# Editing a minibinder against a coral Apple domain-containing protein

The binder covers an exposed strand edge and the adjoining sheet face of an Apple domain-containing protein from Scleractinia, a surface where hydrophobic side chains lie among charged ones. The 90-residue minibinder pairs its second strand with that edge and lays its second helix across the face.

Target sequence: MVLTCRFPVLLTLCQMFSGLIAQHCSRQVSVYEMMLQRHIFKILIVETSNTLECLTACNDEKRCQSFNFVVSKNICEMNNRTKEARPEDFVLDSDRYYYGRVRNRVPLGSIPELPAESCKEIKASEGEQAVSGNYWFKSNLPKYAVLVHCDMKTEGKA

Starting binder: MSSSSSSSRKRWNKIFQDSNGNYIEITISLDALAAMSDEELEAYIDRYLEEYERLLRENGSGDDDEEEYESMAESVREALREARERARRQ

Predicted starting complex, target first:
């Protein structure tokens, strides 16, 4: 049996759930010494040196897709993307760890406050759960979003 | 939820957004804010602004970063100074 998890610091978590590997490998929530750069939409300072306050704040924020926790400074950096949506921006940082949101995450492009840049990005972000339909996209004007139809069965046909 | 509980746990919350879609959200209890000295308030603001400046550098906006930083800094300082003064009057 081949384990298909390729997370650099979380491989052992996927291996520990051998009976559930297919279900849990796509749901790994924390990665030490990594961050998602360039997608931070909120900065918060928290009182404690753990991630519970960050997790609570992210769960209460509909735009939150993930967060970076700055260990030395107790800072939450909330991202409007997941590492799955933007793997090119998921980088090493020894003072941070990355946490992907699992509970009640709003799908990318489903509200105008969380616009996507392409149908491919939505498919990467949402995986097999992505359905064809209208999604909110970034426009040429800052802070404005427009509706665009995505065909998720044949992504890229447009 | 009671009035007295609400009163003793009032929080100040504000979201600051720049022209590039970056945000600072600040949440702080009114009691903590009112208790801050001028020096403590300045240090508290600087923690946010230092991280904001770092984010501007990482985003690679270069030429616009100084104007974005100064606009954000003015907004954050003005809002927090006003909020502390209002909290002290109560």
């Amino acid at each position: 049996m081949v384990l298909t998890c390729r997370f650099p610091v979380l491989l052992t978590l996927c291996q520990m759930f051998s009976g559930l590997i297919a279900q849990h490998c796509s749901r790994q929530v924390s990665v030490y010494e990594m961050m998602l750069q360039r997608h931070i939409f909120k900065i918060l300072i928290v009182e404690t040196s753990n991630t519970l306050e960050c997790l609570t704040a992210c769960n209460d924020e509909k735009r939150c897709q993930s967060f970076n926790f700055v260990v030395s400074k107790n800072i939450c950096e909330m991202n409007n993307r997941t590492k799955e949506a933007r793997p090119e921006d998921f980088v090493l940082d020894s003072d941070r760890y990355y946490y992907g949101r699992v509970r009640n995450r709003v799908p990318l492009g489903s509200i105008p406050e969380l616009p996507a840049e392409s149908c491919k990005e939505i498919k990467a972000s949402e995986g097999e759960q992505a359905v064809s339909g209208n999604y909110w996209f970034k426009s040429n004007l800052p802070k404005y979003a427009v509706l665009v139809h995505c065909d998720m069965k044949t992504e890229g046909k447009a | 939820m009671s009035s007295s509980s609400s009163s003793s746990r009032k929080r100040w919350n504000k979201i600051f957004q720049d022209s590039n879609g970056n945000y600072i959200e600040i949440t702080i209890s009114l009691d903590a804010l009112a208790a801050m000295s001028d020096e403590e308030l300045e240090a508290y603001i600087d923690r946010y602004l230092e991280e904001y400046e770092r984010l501007l550098r990482e985003n690679g906006s270069g030429d616009d970063d100084e104007e974005e930083y100064e606009s954000m800094a003015e907004s954050v300082r003005e809002a927090l100074r006003e909020a502390r003064e209002r909290a002290r009057r109560q």

Every structure and binding outcome here comes from computation rather than experiment. Each mutant is built on and compared with the reference, the best design up to that point.

## Glu51→Asp

With Glu51→Asp, the predicted affinity for the target stays about where it was. In the binder's second helix, Glu51 forms salt bridges with target Lys73 and Arg96. The shorter aspartate keeps only the Arg96 bridge and remains near the target's acidic Glu77. Binder Glu50 takes over Lys73, which may offset the loss. The starting design remains the reference.

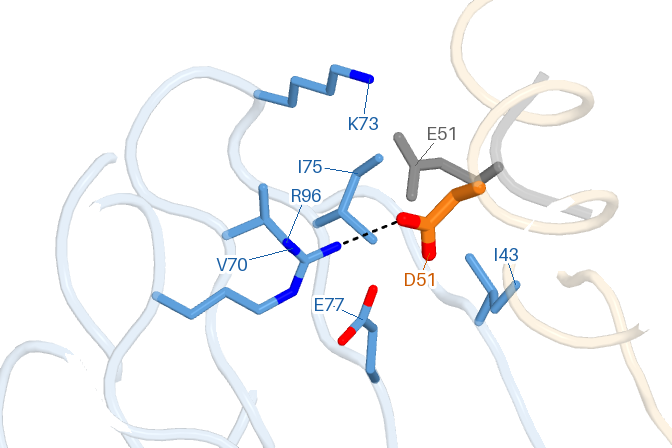
Glu51→Asp beside target Lys73, Glu77 and Arg96, with the old side chain gray, the new one orange and target residues blue. In every panel, a dashed line is a polar contact in that particular model; a bond that most other predictions lack is treated as absent in the text.

## Thr27→Arg, Tyr48→His and Glu51→Asp

The binder with Thr27→Arg, Tyr48→His and Glu51→Asp is a stronger predicted hit than the reference. On the second strand, Thr27 has no lasting contact, whereas arginine lies against target Leu44, bridges to Glu53 and forms a backbone hydrogen bond with Ile45. In the helix, His48 still touches target Ile45 but gives up tyrosine's other contacts. Because Glu51→Asp alone makes little difference, the gain probably involves the other edits, though neither is isolated. This mutant becomes the reference.

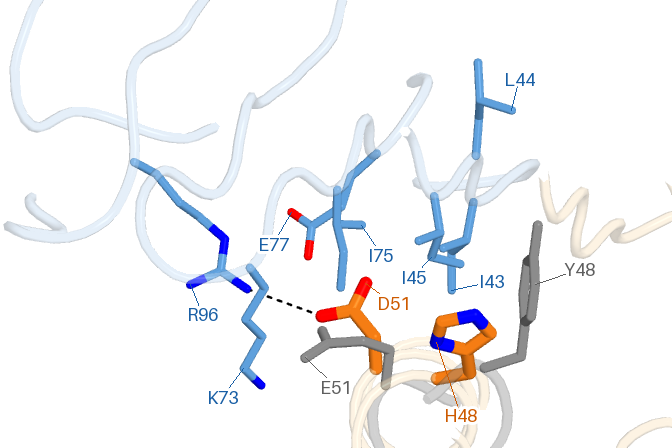
Glu51→Asp and Tyr48→His near target Ile45, Ile75, Glu77 and Arg96.

## Leu55→Val and Glu58→Ala

For the mutant carrying Leu55→Val and Glu58→Ala, computed affinity is greatly decreased relative to the reference. Beforehand, helix residue Leu55 rests on target Ile40 and Ile43, and binder Glu58 hydrogen-bonds to the backbone of target Arg38. Shorter side chains may fail to reach these partners, but the mutant cannot be placed reliably on the target.

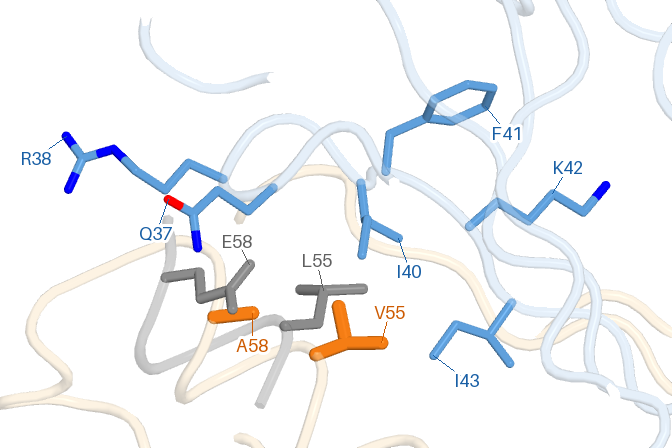
Leu55→Val and Glu58→Ala near target Arg38, Ile40 and Ile43.

## Tyr44→Leu and Arg47→Trp

With Tyr44→Leu and Arg47→Trp, predicted affinity falls sharply. In the reference helix, Tyr44 touches target Ile45 and Arg47 lies against target Lys73. No dependable bound arrangement emerges for the mutant. Reshaping these side chains may spoil the helix's fit, although either edit could be responsible.

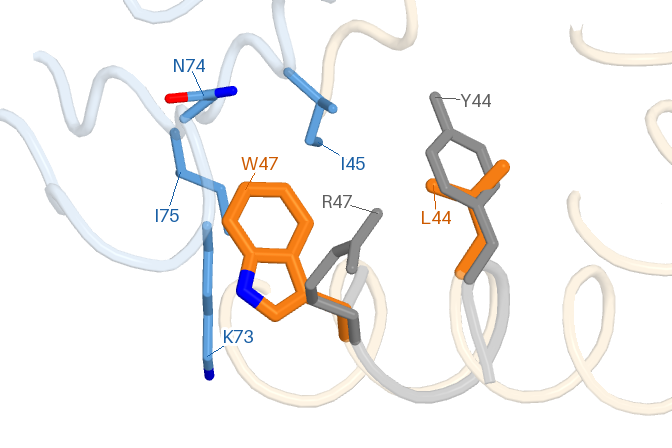
Tyr44→Leu and Arg47→Trp, overlaid on the earlier design's pose, near target Ile45 and Lys73.

## Glu25→Gln

The binder with Glu25→Gln is predicted to be a much weaker hit than the reference. Strand residue Glu25 pairs with the backbone of target Ile43 and Ile45 while forming a salt bridge with Lys42. Glutamine is similar in size but neutral, so the charge is probably what matters. The mutant's own contacts are too uncertain to read.

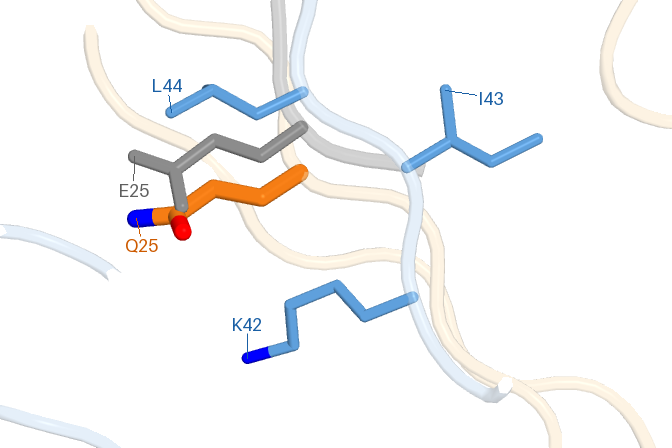
Glu25→Gln beside target Lys42, Ile43 and Leu44.

## Ile26→Leu and Asp51→Leu

For the Ile26→Leu and Asp51→Leu mutant, modelled affinity is decreased relative to the reference. Binder position 26 makes little contact in either form. Leu51 meets target Ile43, Ile45 and Ile75 but loses the bridge to Arg96, and backbone hydrogen bonds from binder Glu25 and Arg27 to target Ile45, and from binder Ser29 to target Glu47, also disappear. The added hydrophobic contact apparently does not repay these losses.

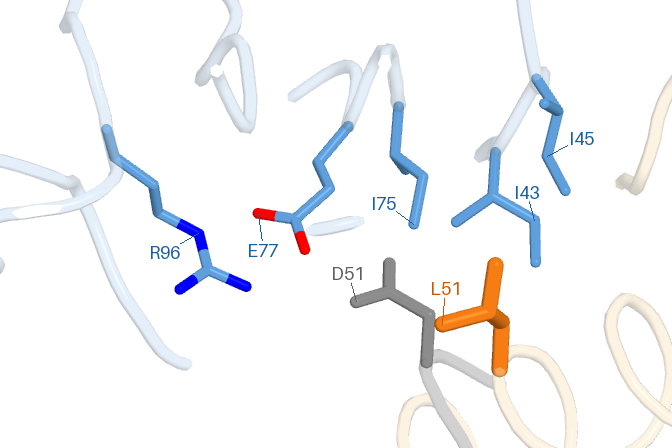
Asp51→Leu among target Ile43, Ile45, Ile75 and Arg96.

## Glu25→Arg and Tyr52→Glu

With Glu25→Arg and Tyr52→Glu, expected affinity drops steeply, and the binder's placement becomes uncertain. The first edit turns the acidic partner of target Lys42 into a like charge. The second puts an acid where the helix's tyrosine grazes the target's hydrophobic Ile43. Both are plausibly unfavorable.

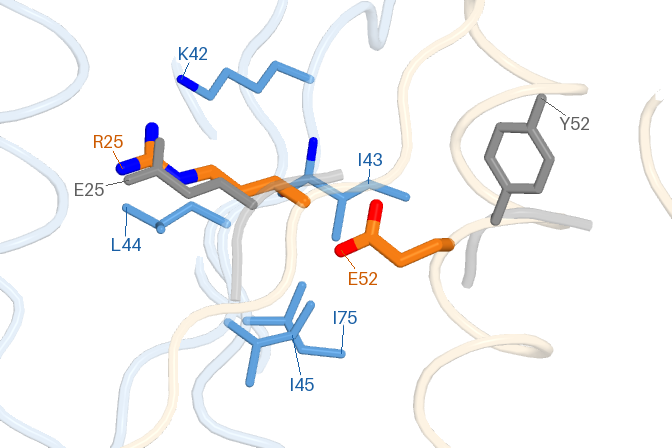
Glu25→Arg and Tyr52→Glu, overlaid on the earlier design's pose, near target Lys42 and Ile43.

## Tyr23→Glu

The binder with Tyr23→Glu is a much stronger predicted hit than the reference. At this strand position, both residues pair with the backbone of target Phe41 and Ile43 and lie against Lys42. Glutamate adds salt bridges to target Lys42 and Arg63, which appear to outweigh its proximity to Glu61. The edit is carried forward in the new reference.

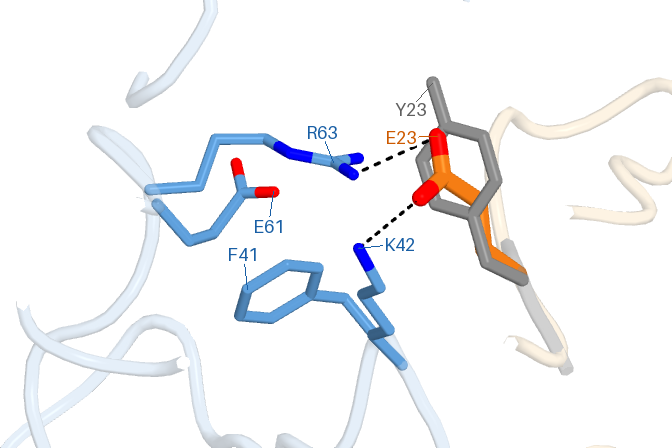
Tyr23→Glu beside target Lys42, Glu61 and Arg63.

## Glu23→Met, Ile26→Val and Arg54→Lys

For the mutant combining Glu23→Met, Ile26→Val and Arg54→Lys, computed affinity is lower than the reference's. Met23 preserves the strand pairing but not the salt bridges, and Val26 makes no persistent contact. In the helix, Lys54 loses arginine's contact with target Met35 and its bridge to Asp93. Lost charge pairs at either site could explain the decline.

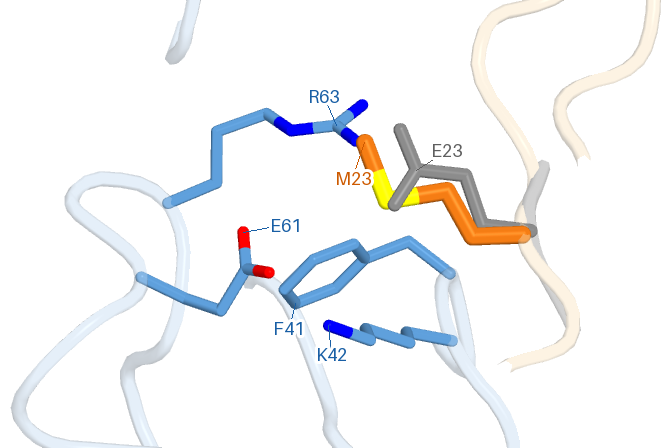
Glu23→Met beside target Phe41, Lys42 and Arg63.

## Glu23→Gln and Arg27→Gln

With Glu23→Gln and Arg27→Gln, predicted affinity falls a long way. Both glutamines make backbone hydrogen bonds with the target strand, but the bridges to target Lys42 and Arg63 from position 23, and to Glu53 from position 27, are gone. Binder Asp51 also switches from target Arg96 to Lys73. Strand pairing seems unable to substitute for complementary charge.

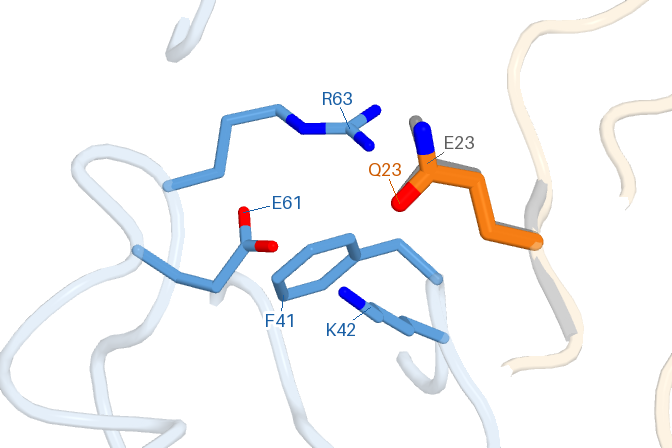
Glu23→Gln beside target Lys42, Glu61 and Arg63.

## Asp51→Arg and Asn59→Gln

The binder with Asp51→Arg and Asn59→Gln is modelled as a stronger hit than the reference. Arg51 stays against target Ile43 and Ile75 and bridges to Glu77, although Arg96 becomes a like-charged neighbor. Further along the helix, Asn59 hydrogen-bonds to the backbone of target Ile40; the longer glutamine also bonds to that of His39 and nestles against the loop from Arg38 to Ile40. Either edit may supply the gain, and both enter the reference.

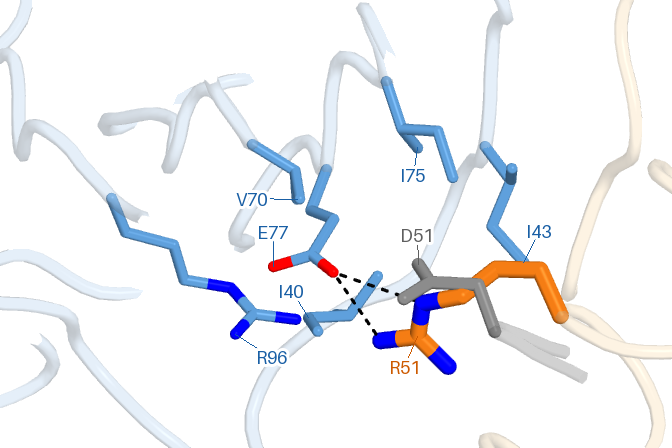
Asp51→Arg among target Ile43, Ile75, Glu77 and Arg96.

## Glu23→Thr

For the Glu23→Thr mutant, predicted affinity is far below the reference's. Threonine retains the backbone pairing and hydrogen-bonds to target Arg63, but forms neither salt bridge. Binder Gln59 also loses some loop contact. This single edit suggests that polarity alone cannot replace the negative charge.

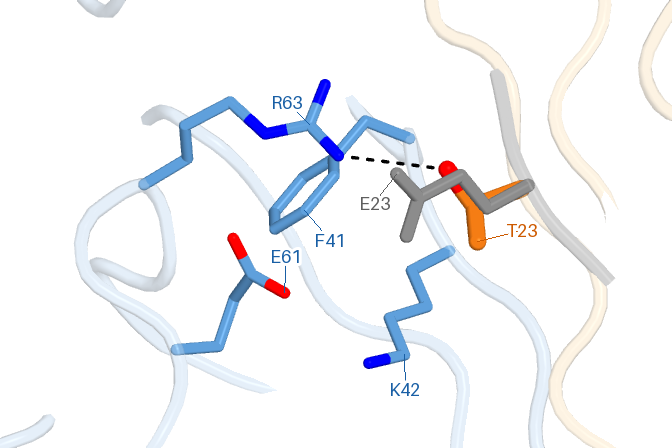
Glu23→Thr beside target Phe41, Lys42 and Arg63.

## Glu23→Leu and Tyr52→Phe

With Glu23→Leu and Tyr52→Phe, computed affinity falls sharply. Leu23 lies against target Lys42 without pairing with its charge or that of Arg63, and Phe52 loses tyrosine's faint contact with target Ile43. Binder Arg47 also releases target Ile45 and Lys73. The missing acid is a likely cause, though it is not isolated here.

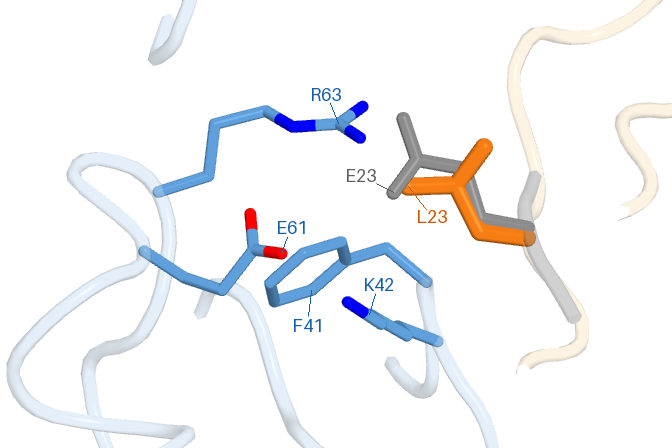
Glu23→Leu beside target Lys42, Glu61 and Arg63.

## Arg11→Tyr and Glu23→Lys

The binder with Arg11→Tyr and Glu23→Lys is expected to be a far weaker hit than the reference. Arg11, on the binder's first strand, bridges to target Glu47, which tyrosine cannot do. Lys23 would bring positive charge toward target Lys42 and Arg63. The complex is not modelled with confidence, so these explanations remain inferences.

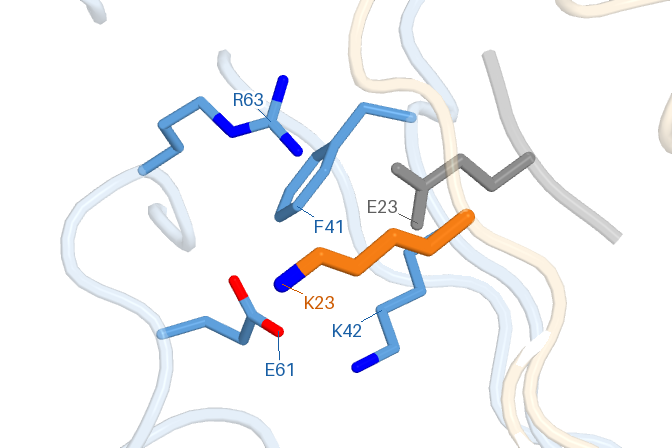
Glu23→Lys beside target Lys42, Glu61 and Arg63.

## Ile24→Leu and Arg51→Leu

For the Ile24→Leu and Arg51→Leu mutant, predicted affinity is decreased relative to the reference. On the strand, Leu24 makes fuller contact with target Ile43. Leu51 adds contact with target Ile45 but forfeits the Glu77 bridge, while binder Gln59 loses some loop contact. Extra hydrophobic contact again seems a poor exchange for a charge pair, and the reference stands.

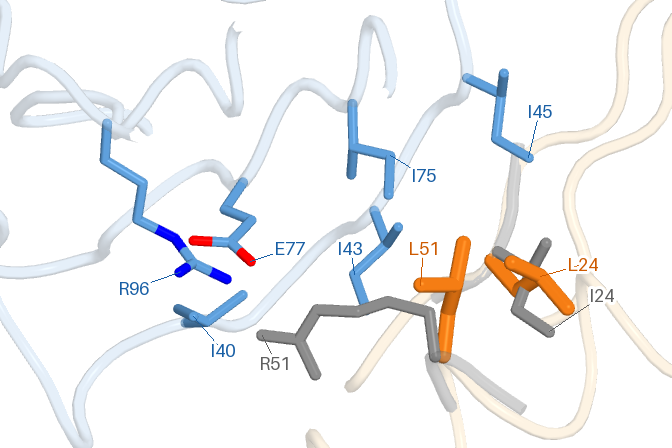
Arg51→Leu and Ile24→Leu near target Ile43, Ile45, Ile75 and Glu77.

## The final design

The best design carries Tyr23→Glu, Thr27→Arg, Tyr48→His, Glu51→Arg and Asn59→Gln, and is predicted to bind far better than the start, through a confidently modelled interface.

Final binder: MSSSSSSSRKRWNKIFQDSNGNEIEIRISLDALAAMSDEELEAYIDRHLERYERLLREQGSGDDDEEEYESMAESVREALREARERARRQ

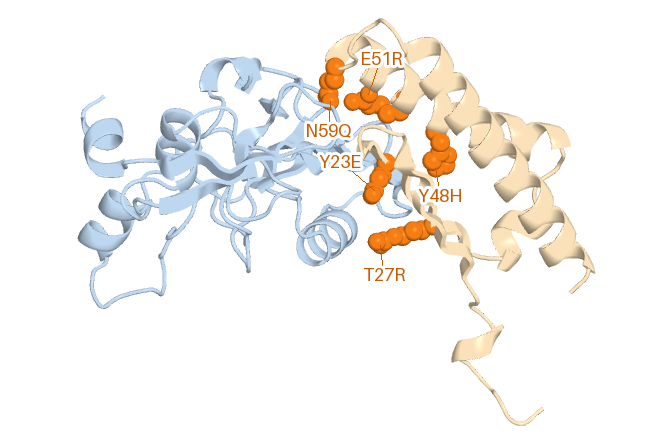
The final complex, with the target pale blue, the binder pale orange and side chains that differ from the start as orange spheres.

## What this target wants from a binder

The predictions favor a strand paired with the backbone of target Phe41 and Ile43, with side chains that complement the surrounding charges. The clearest preferences are glutamate at binder position 23, facing target Lys42 and Arg63, and at position 25, facing Lys42. Binder Arg27, opposite target Glu53, and binder Arg11, opposite target Glu47, are supported only by combined edits.

Along the binder helix, the favored design covers the target's isoleucines with Arg47, His48, Arg51 and Leu55, pairs Arg51 with target Glu77, and reaches the target loop's backbone with Gln59. These preferences also rest on combined edits.

The predictions disfavor neutral or positive residues at binder positions 23 and 25. More tentatively, they argue against leucine at 51, shorter side chains at 55 and 58, and leucine at 44 together with tryptophan at 47.